Substitutions in a minibinder against a PilZ domain-containing protein

The target was a PilZ domain-containing protein from Bacteroidota.

Target sequence: MKEPVIVQKNIKGKVRLEDKYDYTVNLTIGLAEGGDFYLVIDFIDLTMEGLKIVAQLSKLQRRLSIKSEIIDKEQYNITHIVVTKFSSNSNLAMTWECLSDDPSLYDNIVIE

Starting binder sequence: MLSRRERERLRAKYFAQVRFGIRLLEKGKKVRKYISEEKLEEIAKVFREAGDEEKYRKAMRLLRSD

Modelled complex:
């Protein structure tokens, strides 16, 4: 319905998913409807095994743990995400749209 | 049907969004640019049904702000 309000765009770095899987990604962080944290994760340089794992994770429909210096550096302290949409437009590529619902995150959003 | 724990988490999230909306008002921003009317109506409904008059009034303040 309403497009997300973008807070930061195209932040490249590493993330660790489920305390196991390390990926290089490009992140976009925003606010979706209702002020929910919205993340777009573009997985970069996936191997075939890496794509298989990301595809499996994208379908779990549960909160996934995420850790990243990129997110911590921006002071959001996001620790969990839920994948709401995913797509692959080419071989060895995957994009996730995610939300995070930790109530404490809303007190940390910088308005300017 | 939501469990007690799930209802409590939902209310905590919704109140955090109300606090964010109040910060938007304090900064002179239009609340509905960031929180839709439909979301604010749902938040108000949840607090009204829970009997939480204070949080209900805060959600209605945001709804009426635009």
């Amino acid at each position: 319905m309403k497009e997300p309000v973008i807070v930061q765009k195209n932040i490249k770095g590493k993330v660790r998913l489920e305390d196991k899987y390390d990926y290089t990604v490009n992140l976009t962080i925003g606010l979706a409807e209702g002020g929910d944290f919205y993340l777009v994760i573009d997985f970069i340089d996936l191997t075939m095994e890496g794509l298989k794992i990301v595809a499996q994770l994208s379908k779990l429909q549960r909160r996934l743990s995420i850790k990243s210096e990129i997110i911590d550096k921006e002071q959001y302290n996001i620790t969990h995400i839920v994948v709401t949409k995913f797509s692959s437009n080419s071989n060895l590529a995957m994009t996730w749209e995610c939300l995070s619902d930790d109530p404490s995150l809303y007190d940390n959003i910088v308005i300017e | 049907m939501l469990s007690r724990r799930e209802r409590e988490r939902l209310r905590a999230k919704y109140f955090a969004q109300v606090r964010f909306g109040i910060r938007l008002l304090e900064k002179g921003k239009k609340v509905r640019k960031y929180i839709s009317e439909e979301k604010l109506e749902e938040i108000a409904k949840v607090f009204r049904e829970a009997g939480d008059e204070e949080k209900y009034r805060k959600a209605m303040r945001l709804l009426r702000s635009d």

Every structure and binding outcome described here came from computation rather than measurement.

The first mutant carried Q17E, in the binder's first helix, and was predicted to destabilize the complex greatly. Q17 had hydrogen bonded to target D36 and the backbone of target G34 while resting against target Y106. With glutamate there, the binder could not be placed reliably. Glutamate lacks the amide's hydrogen bond donor and would put a negative charge beside D36, which probably explains the loss. The starting design remained the parent, the sequence on which the next mutant was built.

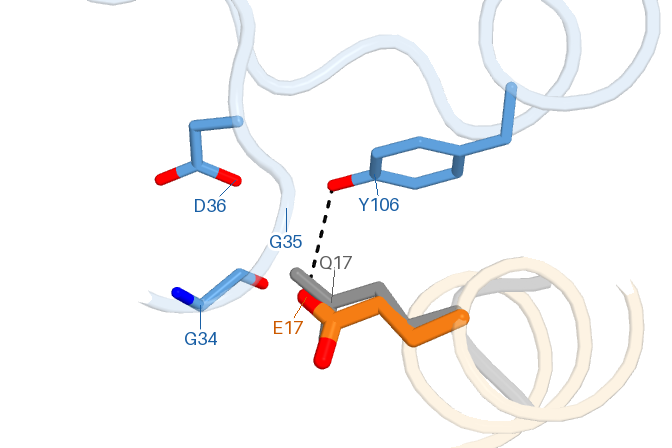
Q17E is shown near target G34, G35, D36 and Y106, with the old side chain in gray, the new one in orange and target residues in blue. Dashes in these pictures mark polar contacts in a single prediction; only those that persist from model to model count as bonds in the text.

For K33P, in the binder loop after the first helix, the takeaway was that predicted binding deteriorated. K33 had only grazed target K2 and V5, and the mutant's position on the target was uncertain. Such light contacts explain little, though proline may have restricted the shape of the loop. The parent was kept.

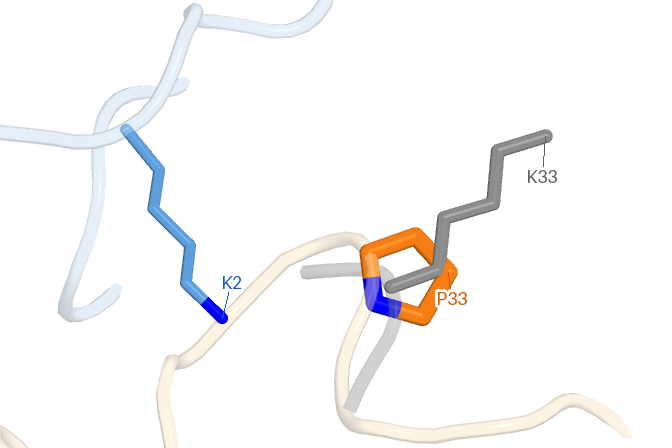
K33P is shown near target K2.

In the computational screen, S36Y was predicted to weaken binding sharply. S36, at the end of the binder loop, had sat against target E33 and hydrogen bonded to it, whereas the mutant had no dependable binding mode. Tyrosine also has a hydroxyl, but carries it on a large ring, probably too far out to make the same bond. Serine stayed.

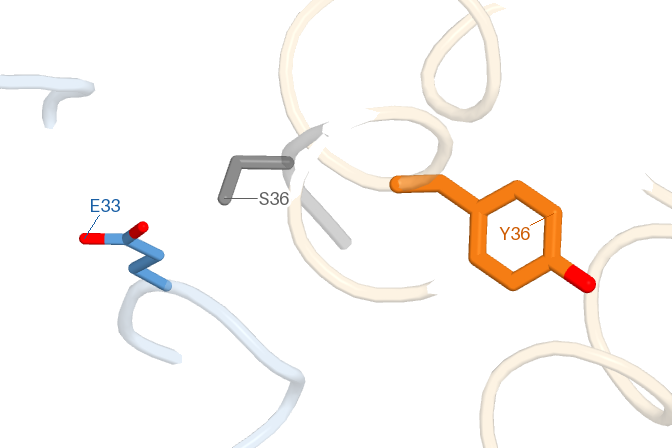
S36Y is laid onto the parent's pose beside target E33.

According to the prediction, Q17L, L24R and R32K together made the binder much worse at holding the target. In the parent, Q17 had bonded to target G34 and D36, L24 in the same helix had touched target I111, and the loop backbone at R32 had bonded to target K2. No convincing complex emerged for the mutant. Leucine cannot replace glutamine's side-chain hydrogen bonds, and arginine brings charge to a nonpolar contact, but the effects could not be separated. All three were dropped.

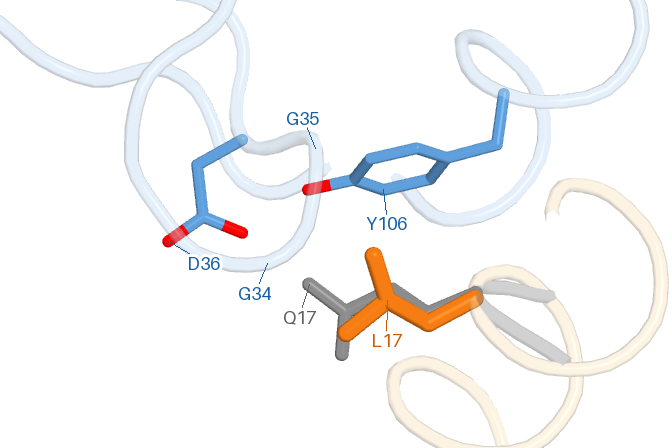
Q17L is laid onto the parent's pose near target G34, G35, D36 and Y106.

Carrying R5E, the binder was predicted to bind better than the parent. Position 5 lies early in the first helix, and neither arginine nor glutamate made a lasting contact with the target, so the contacts did not explain the gain. One possibility is that a negative charge suited the start of this arginine-rich helix. This mutant became the parent.

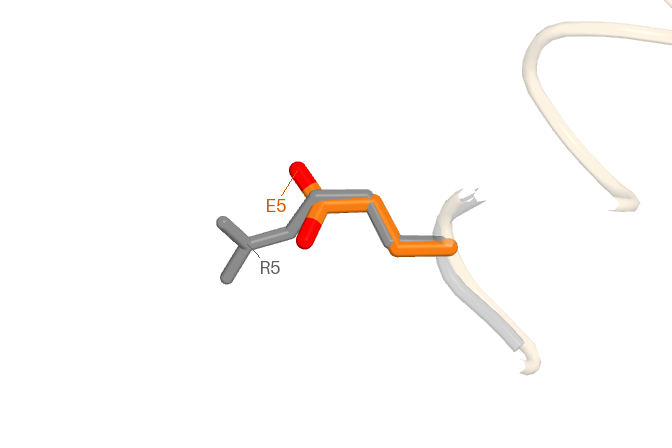
R5E is shown with the old binder laid onto the new pose and no target residue close enough to draw.

Predicted binding with K39Y worsened greatly. In the new parent, K39 in the second helix had formed a salt bridge with target D36, and the mutant lacked a well-defined docking position. Neutral tyrosine cannot keep that charge pair, on which this particular parent may have depended. The substitution was set aside.

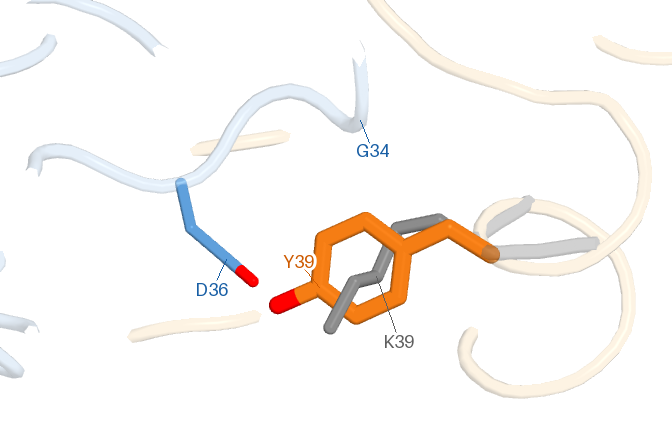
K39Y is laid onto the parent's pose near target G34 and D36.

The computed outcome of A12V was a less stable complex. A12, in the first helix, had just brushed target P103, and valine packed against it more fully. The closer contact did not account for the decline, although valine's lower preference for helices may have contributed. Added packing was thus no guarantee of a better prediction, and the parent stood.

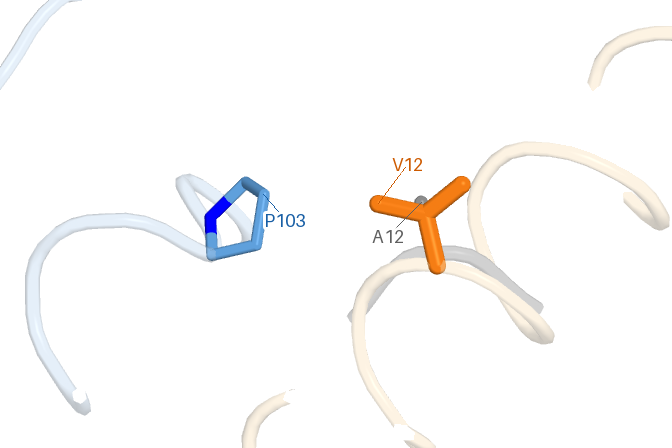
A12V is shown beside target P103.

For R19W, F20V and K39R together, the takeaway was a steep fall in predicted binding. In the first helix, R19 had formed a salt bridge with target D107, and F20 had lain against target L31, I109 and I111. Binder K39 had paired with target D36. The mutant could not be positioned with confidence. Tryptophan removes a charge and valine covers less hydrophobic surface than phenylalanine, so either could have hurt, but no single cause was isolated. The set was discarded.

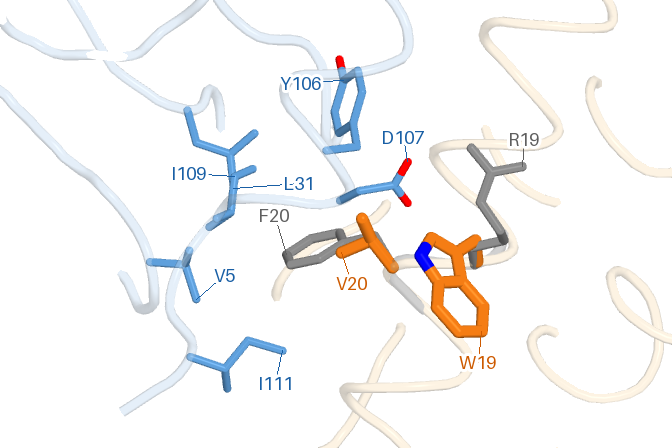
F20V and R19W are laid onto the parent's pose near target L31, Y106, D107, I109 and I111.

In the screen, R19K alone was predicted to weaken binding severely. The parent's salt bridge from R19 to target D107 gave way to a model with no reliable interface. Because lysine keeps the positive charge, charge alone appeared insufficient. Arginine's longer reach and its flat guanidinium group, which can engage both oxygens of a carboxylate, probably mattered here. R19 was retained.

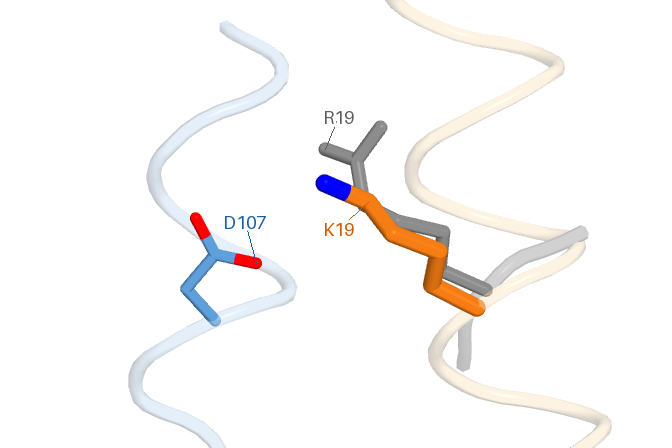
R19K is shown with target D107.

By the prediction, K33V left the binder far less able to hold the target. In this parent K33 had only skimmed target P4, yet the valine mutant had no clear placement. As with proline, the contacts offered little explanation. A side chain that branches next to the backbone may have disturbed the loop. The parent was unchanged.

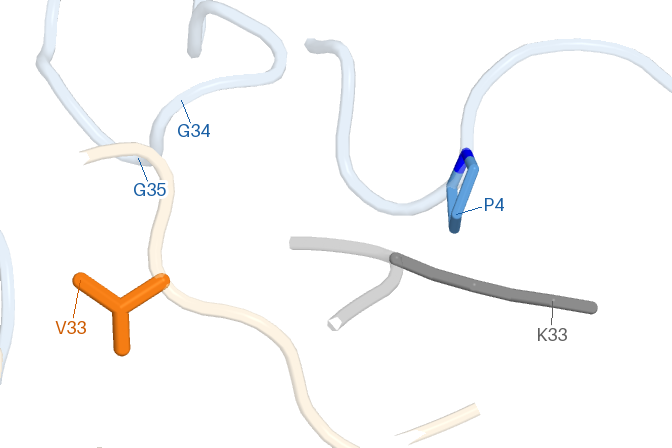
K33V is laid onto the parent's pose near target P4, G34 and G35.

Carrying R9Q, K33Q and K39R, the binder was expected to bind far worse than the parent. R9, in the first helix, had pressed against target R63 despite their like charges. Binder K33 had lightly touched target P4, and binder K39 had paired with target D36. Glutamine at position 9 might have eased the repulsion, but no trustworthy complex was obtained. Replacing K33 had again accompanied a loss, though the blame could not be assigned to it alone. This mutant was not kept.

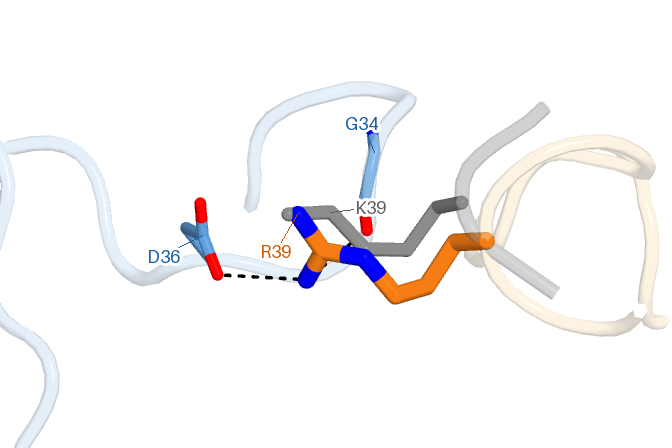
K39R is shown near target G34 and D36.

Modelled binding with A12N, K33I and Y34L worsened markedly. A12 and K33 had made only glancing contacts, with target P103 and P4 respectively. Y34, in the binder loop, had leaned on target V5 while its backbone bonded to that of target G35. The mutant's bound arrangement was unresolved. Losing the aromatic ring and adding a branched neighbour may have unsettled that backbone pairing, and asparagine is also a poor helix former. None was carried forward.

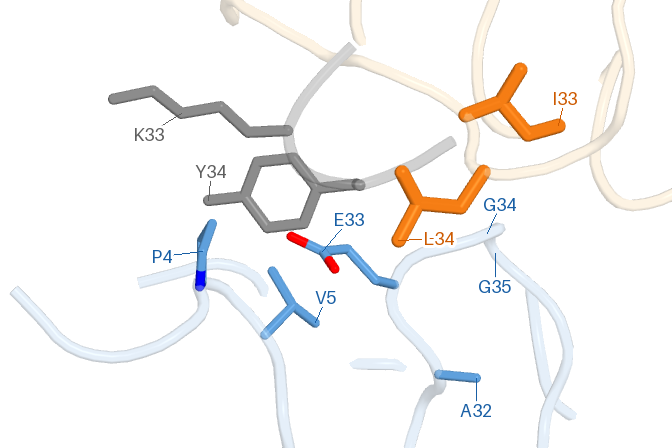
Y34L and K33I are laid onto the parent's pose near target P4, V5 and A32 through G35.

The predicted outcome of Y14G, R32K and E37R was a strongly destabilized complex. None of the original residues, in the first helix, loop and second helix respectively, had held a persistent target contact in this parent. Even so, the mutant could not be docked with any certainty. The cause may have been indirect, since glycine in place of a large helical residue can loosen a small protein's fold. The parent again stood.

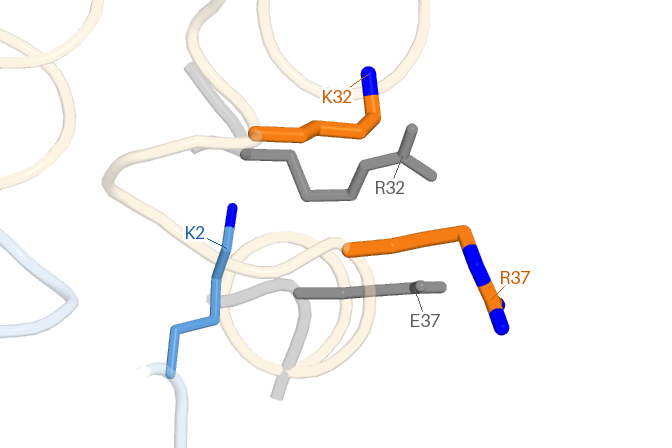
R32K and E37R are shown with target K2.

For A12V, I35F and K39R together, the takeaway was that predicted binding improved greatly. V12 packed against target P103, which alanine had scarcely reached. In the loop, F35 lay against target G34, where isoleucine had only brushed G34 and G35. Binder R39 rested on target E33, replacing lysine's salt bridge with target D36.

Contacts shifted elsewhere too. Binder K13 gained a salt bridge with target D101 and contact with target Y106, and binder Q17 moved its hydrogen bond from the backbone of target G35 to that of G34. Binder R9 and A16 lost their packing on target R63 and P103, respectively. Glycine leaves the backbone exposed, so a flat ring may fit well over G34. However, I35F was never tried alone, and A12V alone had been unfavorable, so the credit belonged to the combination. All three joined R5E in the new parent.

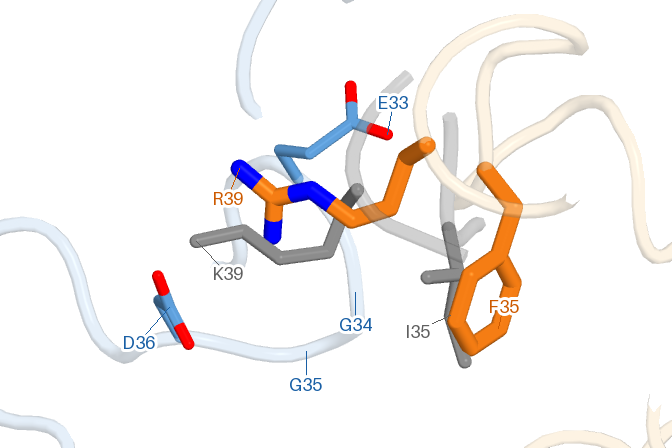
I35F and K39R are shown near target E33, G34, G35 and D36.

In the screen, A16F was predicted to weaken binding substantially. A16, in the first helix, had touched target Y106, and phenylalanine reached target P103 as well. Meanwhile binder K13, about a turn away, lost its packing against target D101 and Y106. The ring probably crowded a closely fitted surface at its neighbour's expense. Alanine was kept.

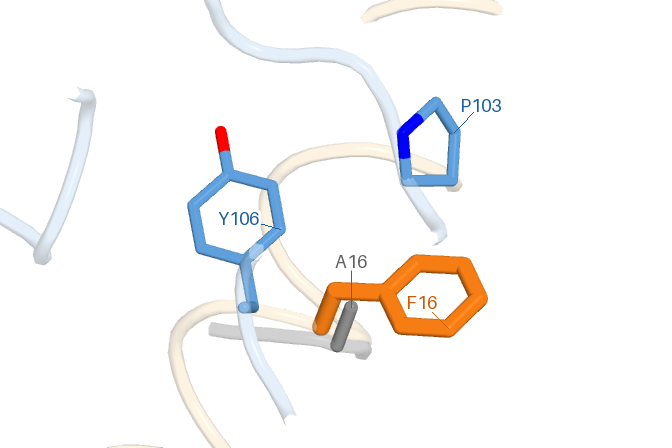
A16F is shown beside target P103 and Y106.

According to the prediction, R39Y made the binder better at holding the target. Arginine had rested on target E33, and tyrosine covered both E33 and G34, although binder K29 lost a hydrogen bond to the backbone of target E112. Tyrosine here had been very unfavorable in an earlier parent, where it displaced a salt bridge. This parent had no such bridge at position 39 to lose, and had F35 against the same target glycine, which may explain the reversal. The mutant became the parent.

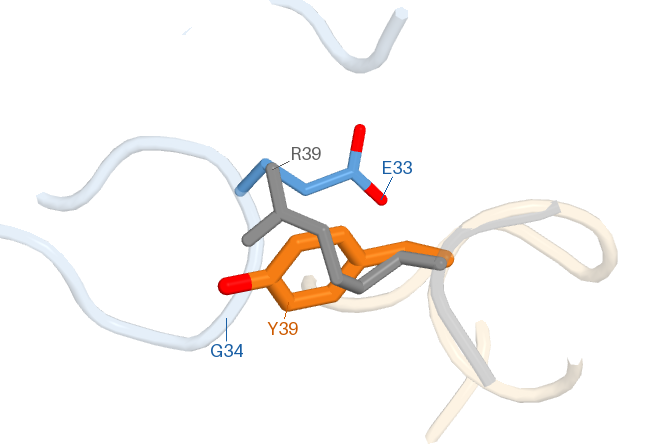
R39Y is shown beside target E33 and G34.

Carrying F35M, the binder was predicted to bind worse than the parent. Methionine still touched target G34 from the loop, and binder K29 regained its bond to the backbone of target E112, so the contacts gave no clear reason. A rigid ring may have covered the glycine better than a flexible chain. F35 stayed.

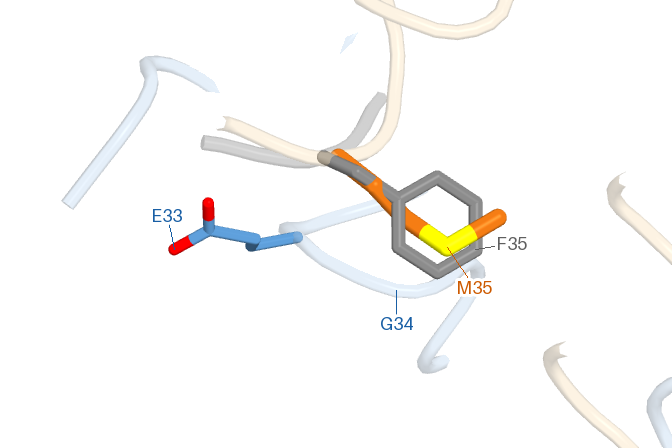
F35M is shown near target E33 and G34.

Computed binding with S36D worsened drastically. S36 had hydrogen bonded to target E33 through both its backbone and its side chain, and the mutant yielded no credible complex. Aspartate lacks serine's hydroxyl donor and probably repelled the glutamate. Together with S36Y, this suggested a need for a small, neutral hydrogen bond donor. The parent was retained.

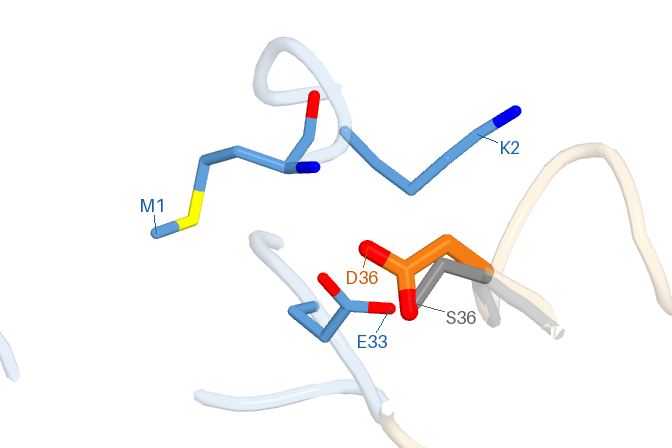
S36D is laid onto the parent's pose near target M1, K2 and E33.

The best design overall carried R5E, A12V, I35F and K39Y, the last reached by way of arginine. It was predicted to bind far better than the starting design, with a confidently modelled interface.

Final binder sequence: MLSREERERLRVKYFAQVRFGIRLLEKGKKVRKYFSEEYLEEIAKVFREAGDEEKYRKAMRLLRSD

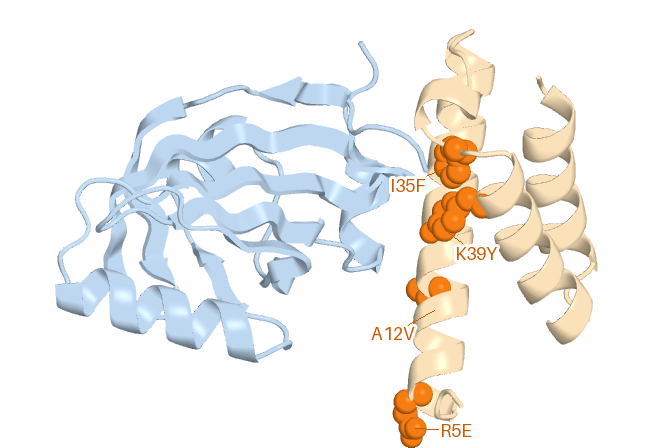
The whole final complex is shown with the target in pale blue, the binder in pale orange and the side chains changed by R5E, A12V, I35F and K39Y as orange spheres.

Against this target, the predictions favored a first helix that met acidic residues with hydrogen bond donors and positive charges: glutamine at 17 for target D36 and the G34 backbone, arginine rather than lysine at 19 for target D107, and lysine at 13 for target D36 and D101. They favored a small residue at 16 against target P103 and Y106. Binder F20 and L24 covered the hydrophobic patch around target I111, and binder R23 bonded to the nearby target backbone, though these residues and K13 were never varied alone.

In the loop and second helix, the predictions favored keeping K33 and Y34 near target V5 and serine at 36 for target E33. They also favored aromatic rings at 35 and 39 over target G34, with tyrosine at 39 helping only in the parent that held V12 and F35. Away from the interface, glutamate was preferred to arginine at 5. The changes to avoid were acidic side chains at 17 and 36, bulk at 16 and 36, and proline or valine at 33.